# Designing a minibinder for a sulfur carrier protein

The target is the molybdopterin synthase sulfur carrier subunit from Strongyloidea.

Target sequence: MGEEVEVRVLFFGKARELMECEEVKTRLPRVLPYEKLKEMIFTQLFEALNCISASCVLAVDLKYANKDEIVKLNPLSEIAVIPPLSGG

Starting binder, the first parent sequence: SSMKEELREYVRRLSPEKKRKFIGVLLAFLRHNGVADERIERRWERVKEAPDEELEREAEEVIEEL

Folding the sequences together gives this model.
């Protein structure tokens, strides 16, 4: 809780449309549960994305994370917000 | 414009090591969307051993399946 890092959040597809930008920089706890990360991304920091939160996948530093995992972030970490594609 | 094009552009800028990792993310995404584990593992085994110069093509194949 006491340590935060500045990271890059990258938006694709519908997320990019809702945010009207390709990426933002934000501060997040260096260590946090994946579910807390989702809550911060979709509810606290980027409320425009709330309507698609259940369908989006987060990739942290090019890794797909499971809901039971602890996420560790570093300066310059990237978090990709990837909404679903219809047709798959 | 389209999300597939956005993903292609992103992959193109990645180093070979990162391309391989991102293909893994895309495969996990396919698994999340219902593609059978056996198919995902078979594709990953091919990608894991693919030469660096083939990784962009491998990514394209996965992106087209999204």
């Amino acid at each position: 809780m006491g340590e935060e890092v500045e990271v890059r959040v990258l938006f694709f597809g519908k997320a990019r449309e809702l945010m009207e930008c390709e990426e933002v920089k934000t501060r997040l706890p260096r260590v946090l549960p994946y579910e807390k990360l989702k809550e911060m991304i979709f509810t606290q920091l980027f409320e425009a994305l709330n309507c698609i939160s259940a369908s989006c996948v987060l990739a942290v530093d090019l890794k797909y994370a499971n809901k039971d995992e602890i996420v560790k972030l570093n300066p310059l970490s990237e978090i990709a917000v990837i909404p679903p594609l219809s047709g798959g | 414009s389209s999300m597939k094009e956005e993903l292609r552009e992103y992959v193109r800028r990645l180093s070979p090591e990162k391309k391989r990792k991102f293909i893994g993310v895309l495969l996990a995404f396919l698994r999340h969307n219902g593609v059978a584990d056996e198919r995902i593992e078979r594709r990953w085994e091919r990608v894991k051993e693919a030469p660096d110069e083939e990784l962009e093509r491998e990514a394209e194949e996965v992106i087209e399946e999204l």

All structures and binding effects described here are computed predictions, not measurements.

## Binder helix 1 and the C-terminus

Mutant 1. What does M3S/E65L do to the binder?

Prediction: The pair is predicted to be strongly deleterious. Binder M3 rests against target F12, G13, I82, P83 and L85, whereas binder E65 has no stable partner. The mutant cannot be placed reliably, perhaps because serine is too small and polar for that nonpolar patch.

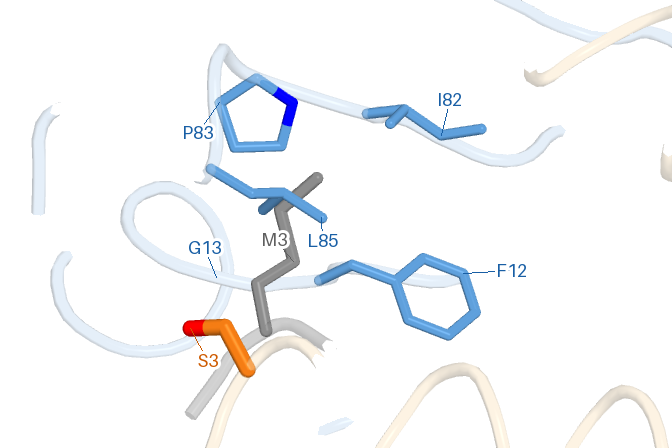
Binder M3S, with the old side chain gray, the new one orange, and target F12, G13, I82, P83 and L85 blue. Throughout, dashed lines are the polar contacts of just the one model drawn; the discussion ignores those that don't recur across predictions.

Mutant 2. How does M3S/E65H/L66V compare with the parent sequence?

Prediction: It is a poorer predicted binder. Besides shortening binder M3, it trims binder L66, which touches target L85. No dependable binding mode emerges to show which substitution matters.

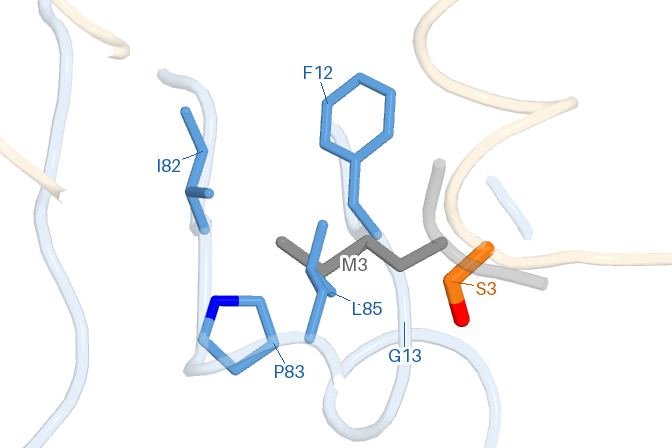
Binder M3S beside target F12, G13, I82, P83 and L85.

Mutant 3. What follows from E6V/E65S/L66Y?

Prediction: The mutant is predicted to bind much more weakly. Binder E6 forms a salt bridge with target R16 and a hydrogen bond to the target G13 backbone. A valine side chain can make neither, a plausible cost, although the mutant's placement is uncertain.

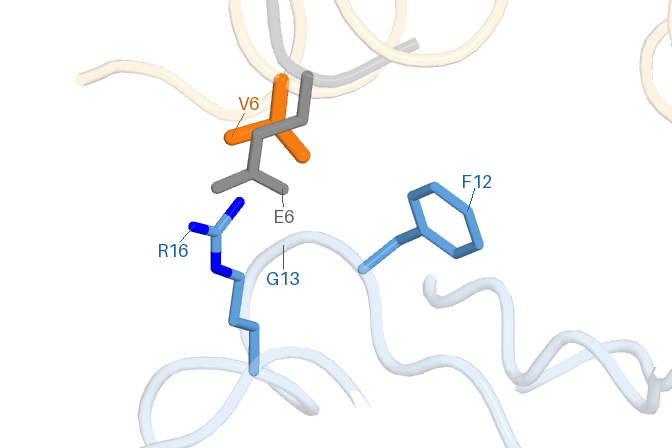
Binder E6V with target F12, G13 and R16.

## The two helices across the target's nonpolar surface

Mutant 4. How does M3R/V25F affect the interface?

Prediction: The modelled interface deteriorates. The binder sits differently, with its R3 leaving the methionine's patch to touch target L62 and pair with target E78. Binder F25 keeps target A59 and L62, but trades target K63 for F12, A80 and I82.

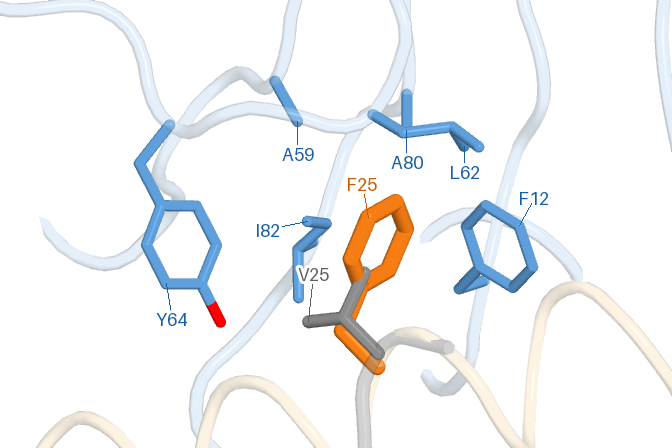
Binder V25F near target F12, A59, L62 and I82, with the old binder overlaid on the new pose.

Mutant 5. What is the effect of three aromatic substitutions, M3F/H32W/L66W?

Prediction: Together they are predicted to be deleterious. Binder F3 lacks methionine's contacts with target I82 and L85, although binder W66 touches both. Binder W32 meets target V57 and gives up histidine's hydrogen bond to target Y64.

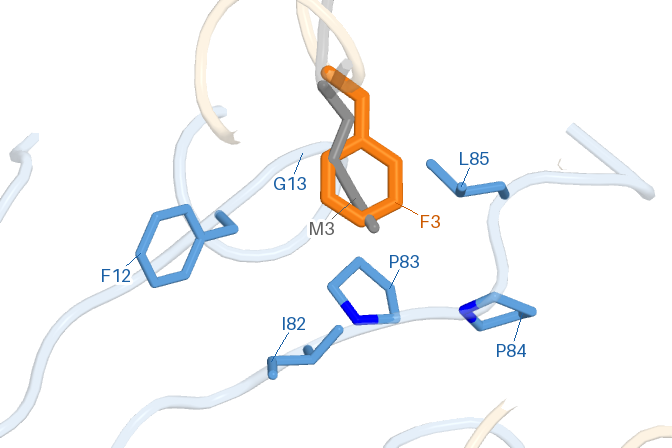
Binder M3F with target F12, G13 and I82 through L85.

Mutant 6. How does L7F/Y10K/H32N fare?

Prediction: It is predicted to bind more weakly. Binder L7 and Y10 both cover target F12, and the tyrosine also touches target L10 and L62 and hydrogen-bonds to target E78. Neither replacement holds a lasting contact. The binder shifts, its N32 bonding to the backbone of target S55, I82 and P83 while its E6 loses the bond to target G13.

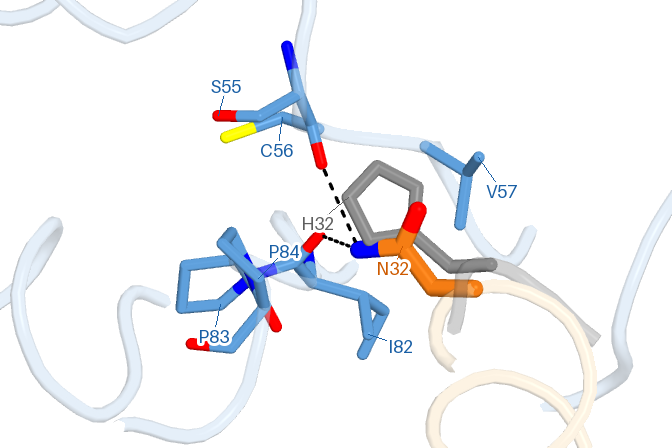
Binder H32N near target S55, V57, I82 and P83, with the old binder overlaid on the new pose.

Mutant 7. What happens with F29L/L66N?

Prediction: The modelled interface improves, and this becomes the parent sequence. Binder L29 keeps target V57 but releases target I82 and P84. Binder N66 stays against target L85 and adds a hydrogen bond between its backbone and that of target G88. Such a bond does not require asparagine, so the contacts leave the gain partly unexplained.

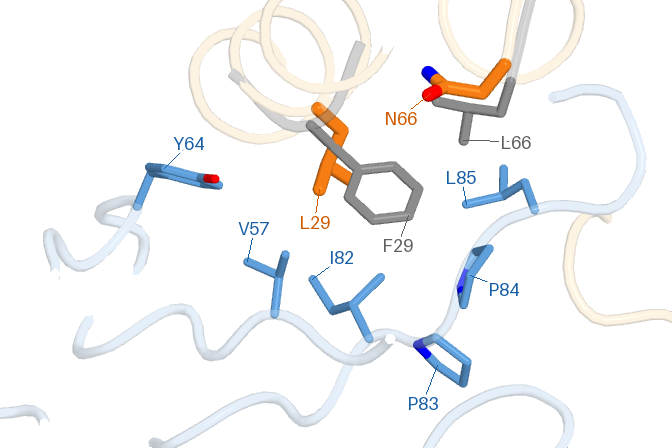
Binder F29L/L66N with target V57, I82, P84 and L85.

Mutant 8. What does F22V/H32M do to this parent sequence?

Prediction: It yields a far poorer predicted binder. Binder F22 spans target L62 and I82, but valine reaches only the former. Binder M32 touches target Y64 without histidine's hydrogen bond. Either loss could contribute.

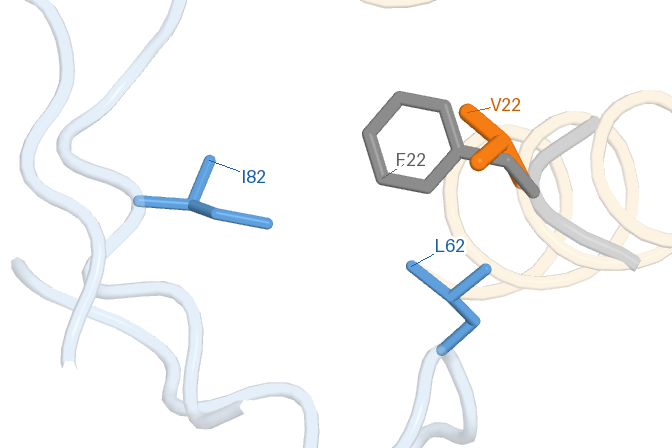
Binder F22V beside target L62 and I82.

Mutant 9. How does the interface respond to M3R/K18R/L29M?

Prediction: The modelled interface deteriorates sharply. Binder R3 abandons most of the nonpolar patch and pairs with target E17, close to the like charge of target K14. Binder R18 gains a salt bridge to target E78, and binder M29 adds target I82 and L85. These gains apparently cannot offset the change at binder position 3.

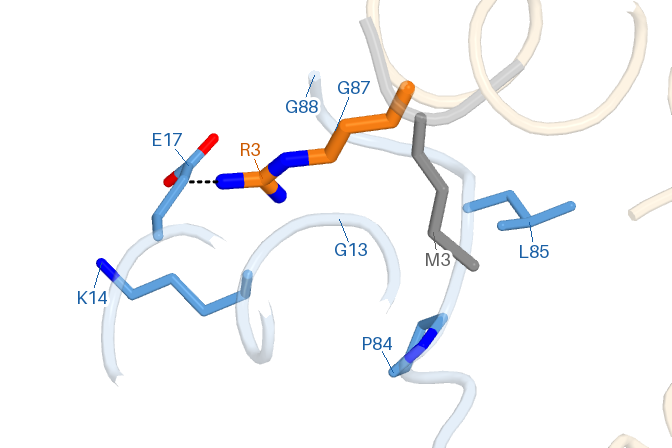
Binder M3R with target G13, K14, E17 and L85.

Mutant 10. What is expected of M3S/Y10W?

Prediction: Much weaker binding is predicted. No reliable complex forms in the model. Serine probably leaves the patch around target F12 underfilled, and tryptophan lacks the hydroxyl that binder Y10 offers target E78.

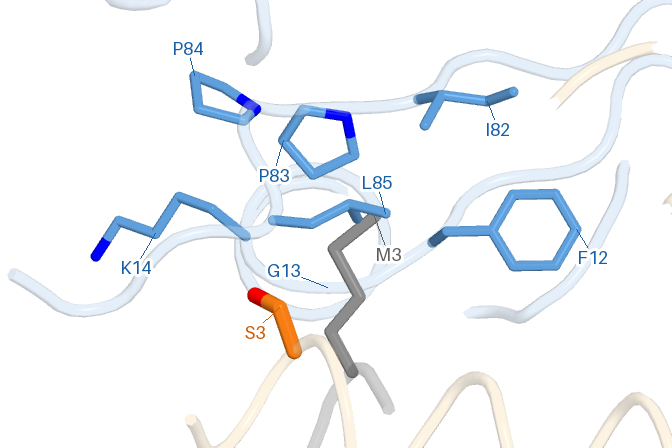
Binder M3S among target F12, G13, I82, P83 and L85.

Mutant 11. Does M3K/V25L alter predicted binding?

Prediction: The pair is predicted to be highly deleterious. Binder K3 only grazes target G13 and K14, suggesting again that a positive charge suits this site poorly. Binder L25 exchanges target K63 for Y64 and I82, while nearby binder F22 loses target L62.

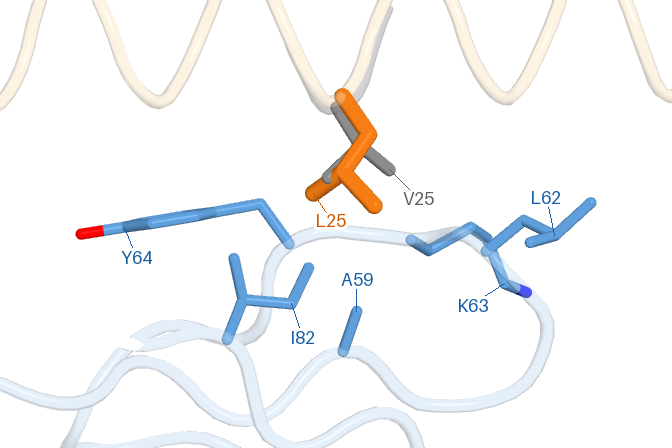
Binder V25L with target A59, L62, K63, Y64 and I82.

Mutant 12. How does M3Y/V25A/L29F compare?

Prediction: It is a much poorer predicted binder. Its position on the target is unresolved. Tyrosine may fit badly where binder M3 sits, and alanine offers less surface than binder V25 to target A59, L62 and K63. Neither effect can be separated from restoring binder F29.

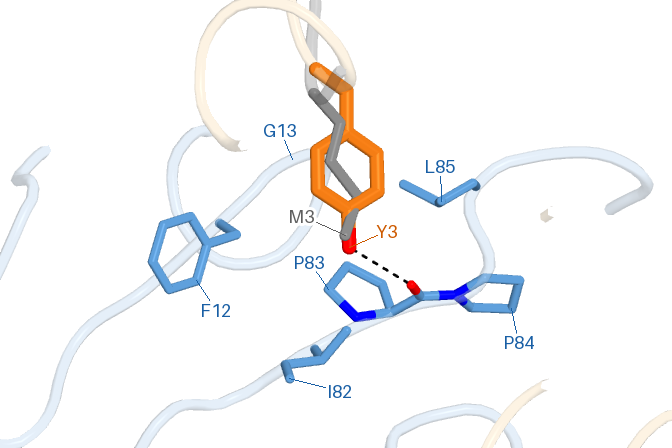
Binder M3Y beside target F12, G13 and I82 through L85.

## Around target F12, R16, Y64 and L85

Mutant 13. What results from M3L/E6D/L29I?

Prediction: This mutant is predicted to bind more tightly and becomes the parent sequence. Binder L3 retains methionine's partners except target I82, which binder I29 now reaches along with target V57 and Y64. Binder D6 preserves the bonds to target G13 and R16 and also touches target F12. Adjusting shape while conserving chemistry may explain the gain.

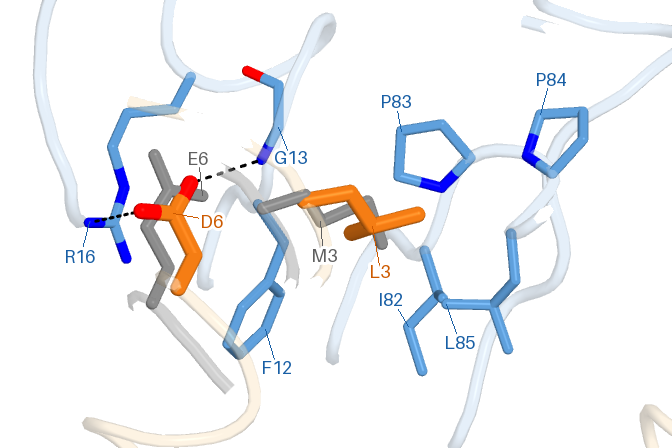
Binder M3L/E6D with target F12, G13, R16, P83 and L85.

Mutant 14. What does S1Y/S2A/E9W do near the binder's N-terminus?

Prediction: The modelled interface deteriorates greatly. The original residues only brush the target around G13, R16 and E17. Binder A2 remains marginal, and binder Y1 and W9 find no steady partner. Such small contact changes do not account for so large an effect.

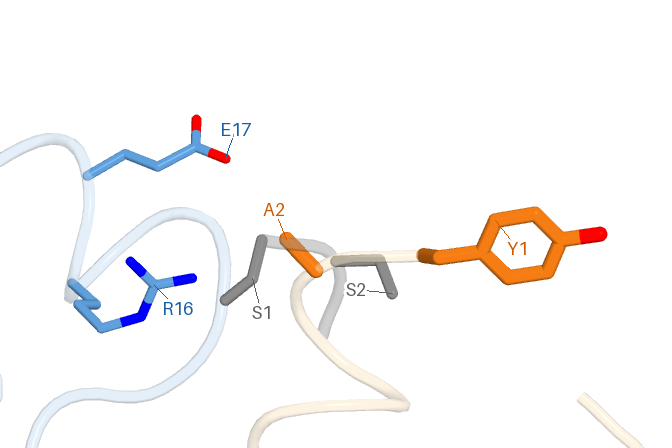
Binder S1Y/S2A near target R16 and E17.

Mutant 15. How does L7Y/H32N/N66L fare?

Prediction: The combination is predicted to be beneficial and is carried forward. Binder N32 hydrogen-bonds to target Y64, which histidine only skims in the parent sequence. Binder Y7 keeps target F12 but leaves target L85, which the restored binder L66 still touches. Elsewhere, binder E9 gains a salt bridge to target R16, and binder I29 and N33 reach target L85. These additions seem to outweigh the losses, which include binder F22 parting from target I82 and binder I29 from target V57.

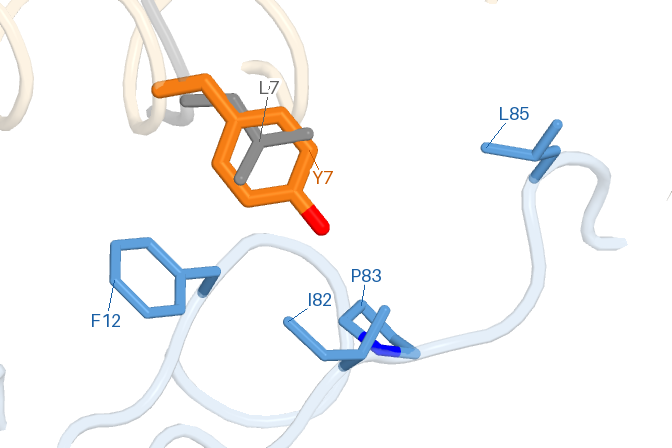
Binder L7Y with target F12, I82, P83 and L85.

Mutant 16. What follows from K18L/N32F/N33L?

Prediction: The mutant is predicted to bind far more weakly. In the parent sequence, binder K18, N32 and N33 meet target L62, Y64 and L85, respectively. Phenylalanine cannot supply asparagine's hydrogen bond, but without a trustworthy pose that explanation is tentative.

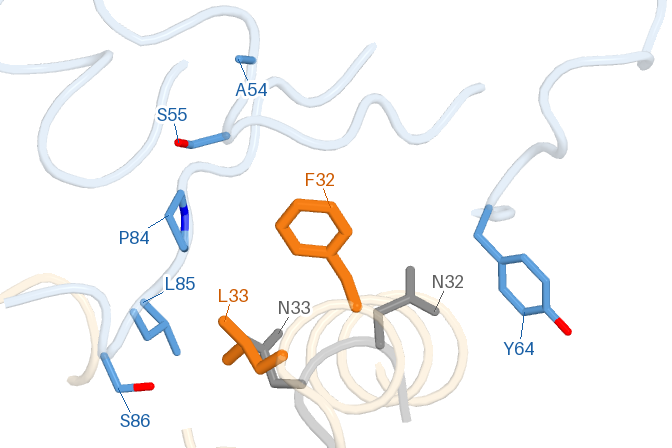
Binder N32F/N33L near target S55, Y64, P84 and L85.

Mutant 17. What is the effect of L3M/D6E/Y10K?

Prediction: It is predicted to be severely deleterious. The model settles on no convincing arrangement. Binder M3 and E6 are compatible with earlier parent sequences, so suspicion falls on Y10K, which removes the ring lying against target L10, F12 and L62.

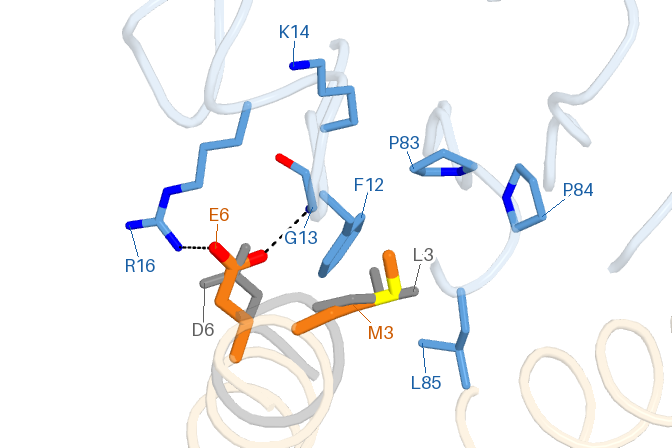
Binder L3M/D6E with target F12, G13, R16, P83 and L85.

## The whole interface

Mutant 15 is the best design overall and a far better predicted binder than the start, from which it differs by M3L/E6D/L7Y/F29I/H32N.

Final sequence: SSLKEDYREYVRRLSPEKKRKFIGVLLAILRNNGVADERIERRWERVKEAPDEELEREAEEVIEEL

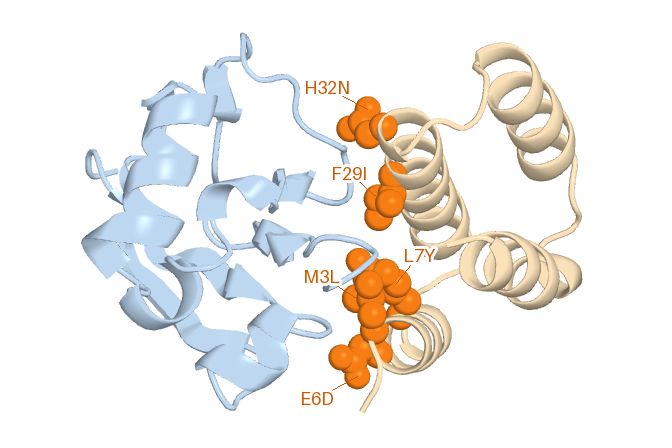
The final complex, with the target pale blue, the binder pale orange and side chains that differ from the start as orange spheres.

On binder helix 1, the predictions favor leucine or methionine at position 3 against target F12, G13, P83 and L85. They also favor an acidic residue at position 6 for target R16 and the G13 backbone, and tyrosine at position 10, which combines nonpolar packing with a hydrogen bond to target E78. Binder Y7 helps cover target F12, while binder E9 and R13 pair with target R16 and E22.

On binder helix 2, they favor F22 and V25 against target L62, an aliphatic residue such as isoleucine at position 29, and a hydrogen-bonding partner for target Y64 at position 32. Leucine or asparagine at binder position 66 can meet target L85.

The predictions argue against serine, basic or aromatic residues at binder position 3, replacing binder Y10 or V25, and large nonpolar residues at binder position 32. Every mutant combines substitutions, so these preferences are inferences, and context matters: H32N appears in both a poorer and a better predicted binder.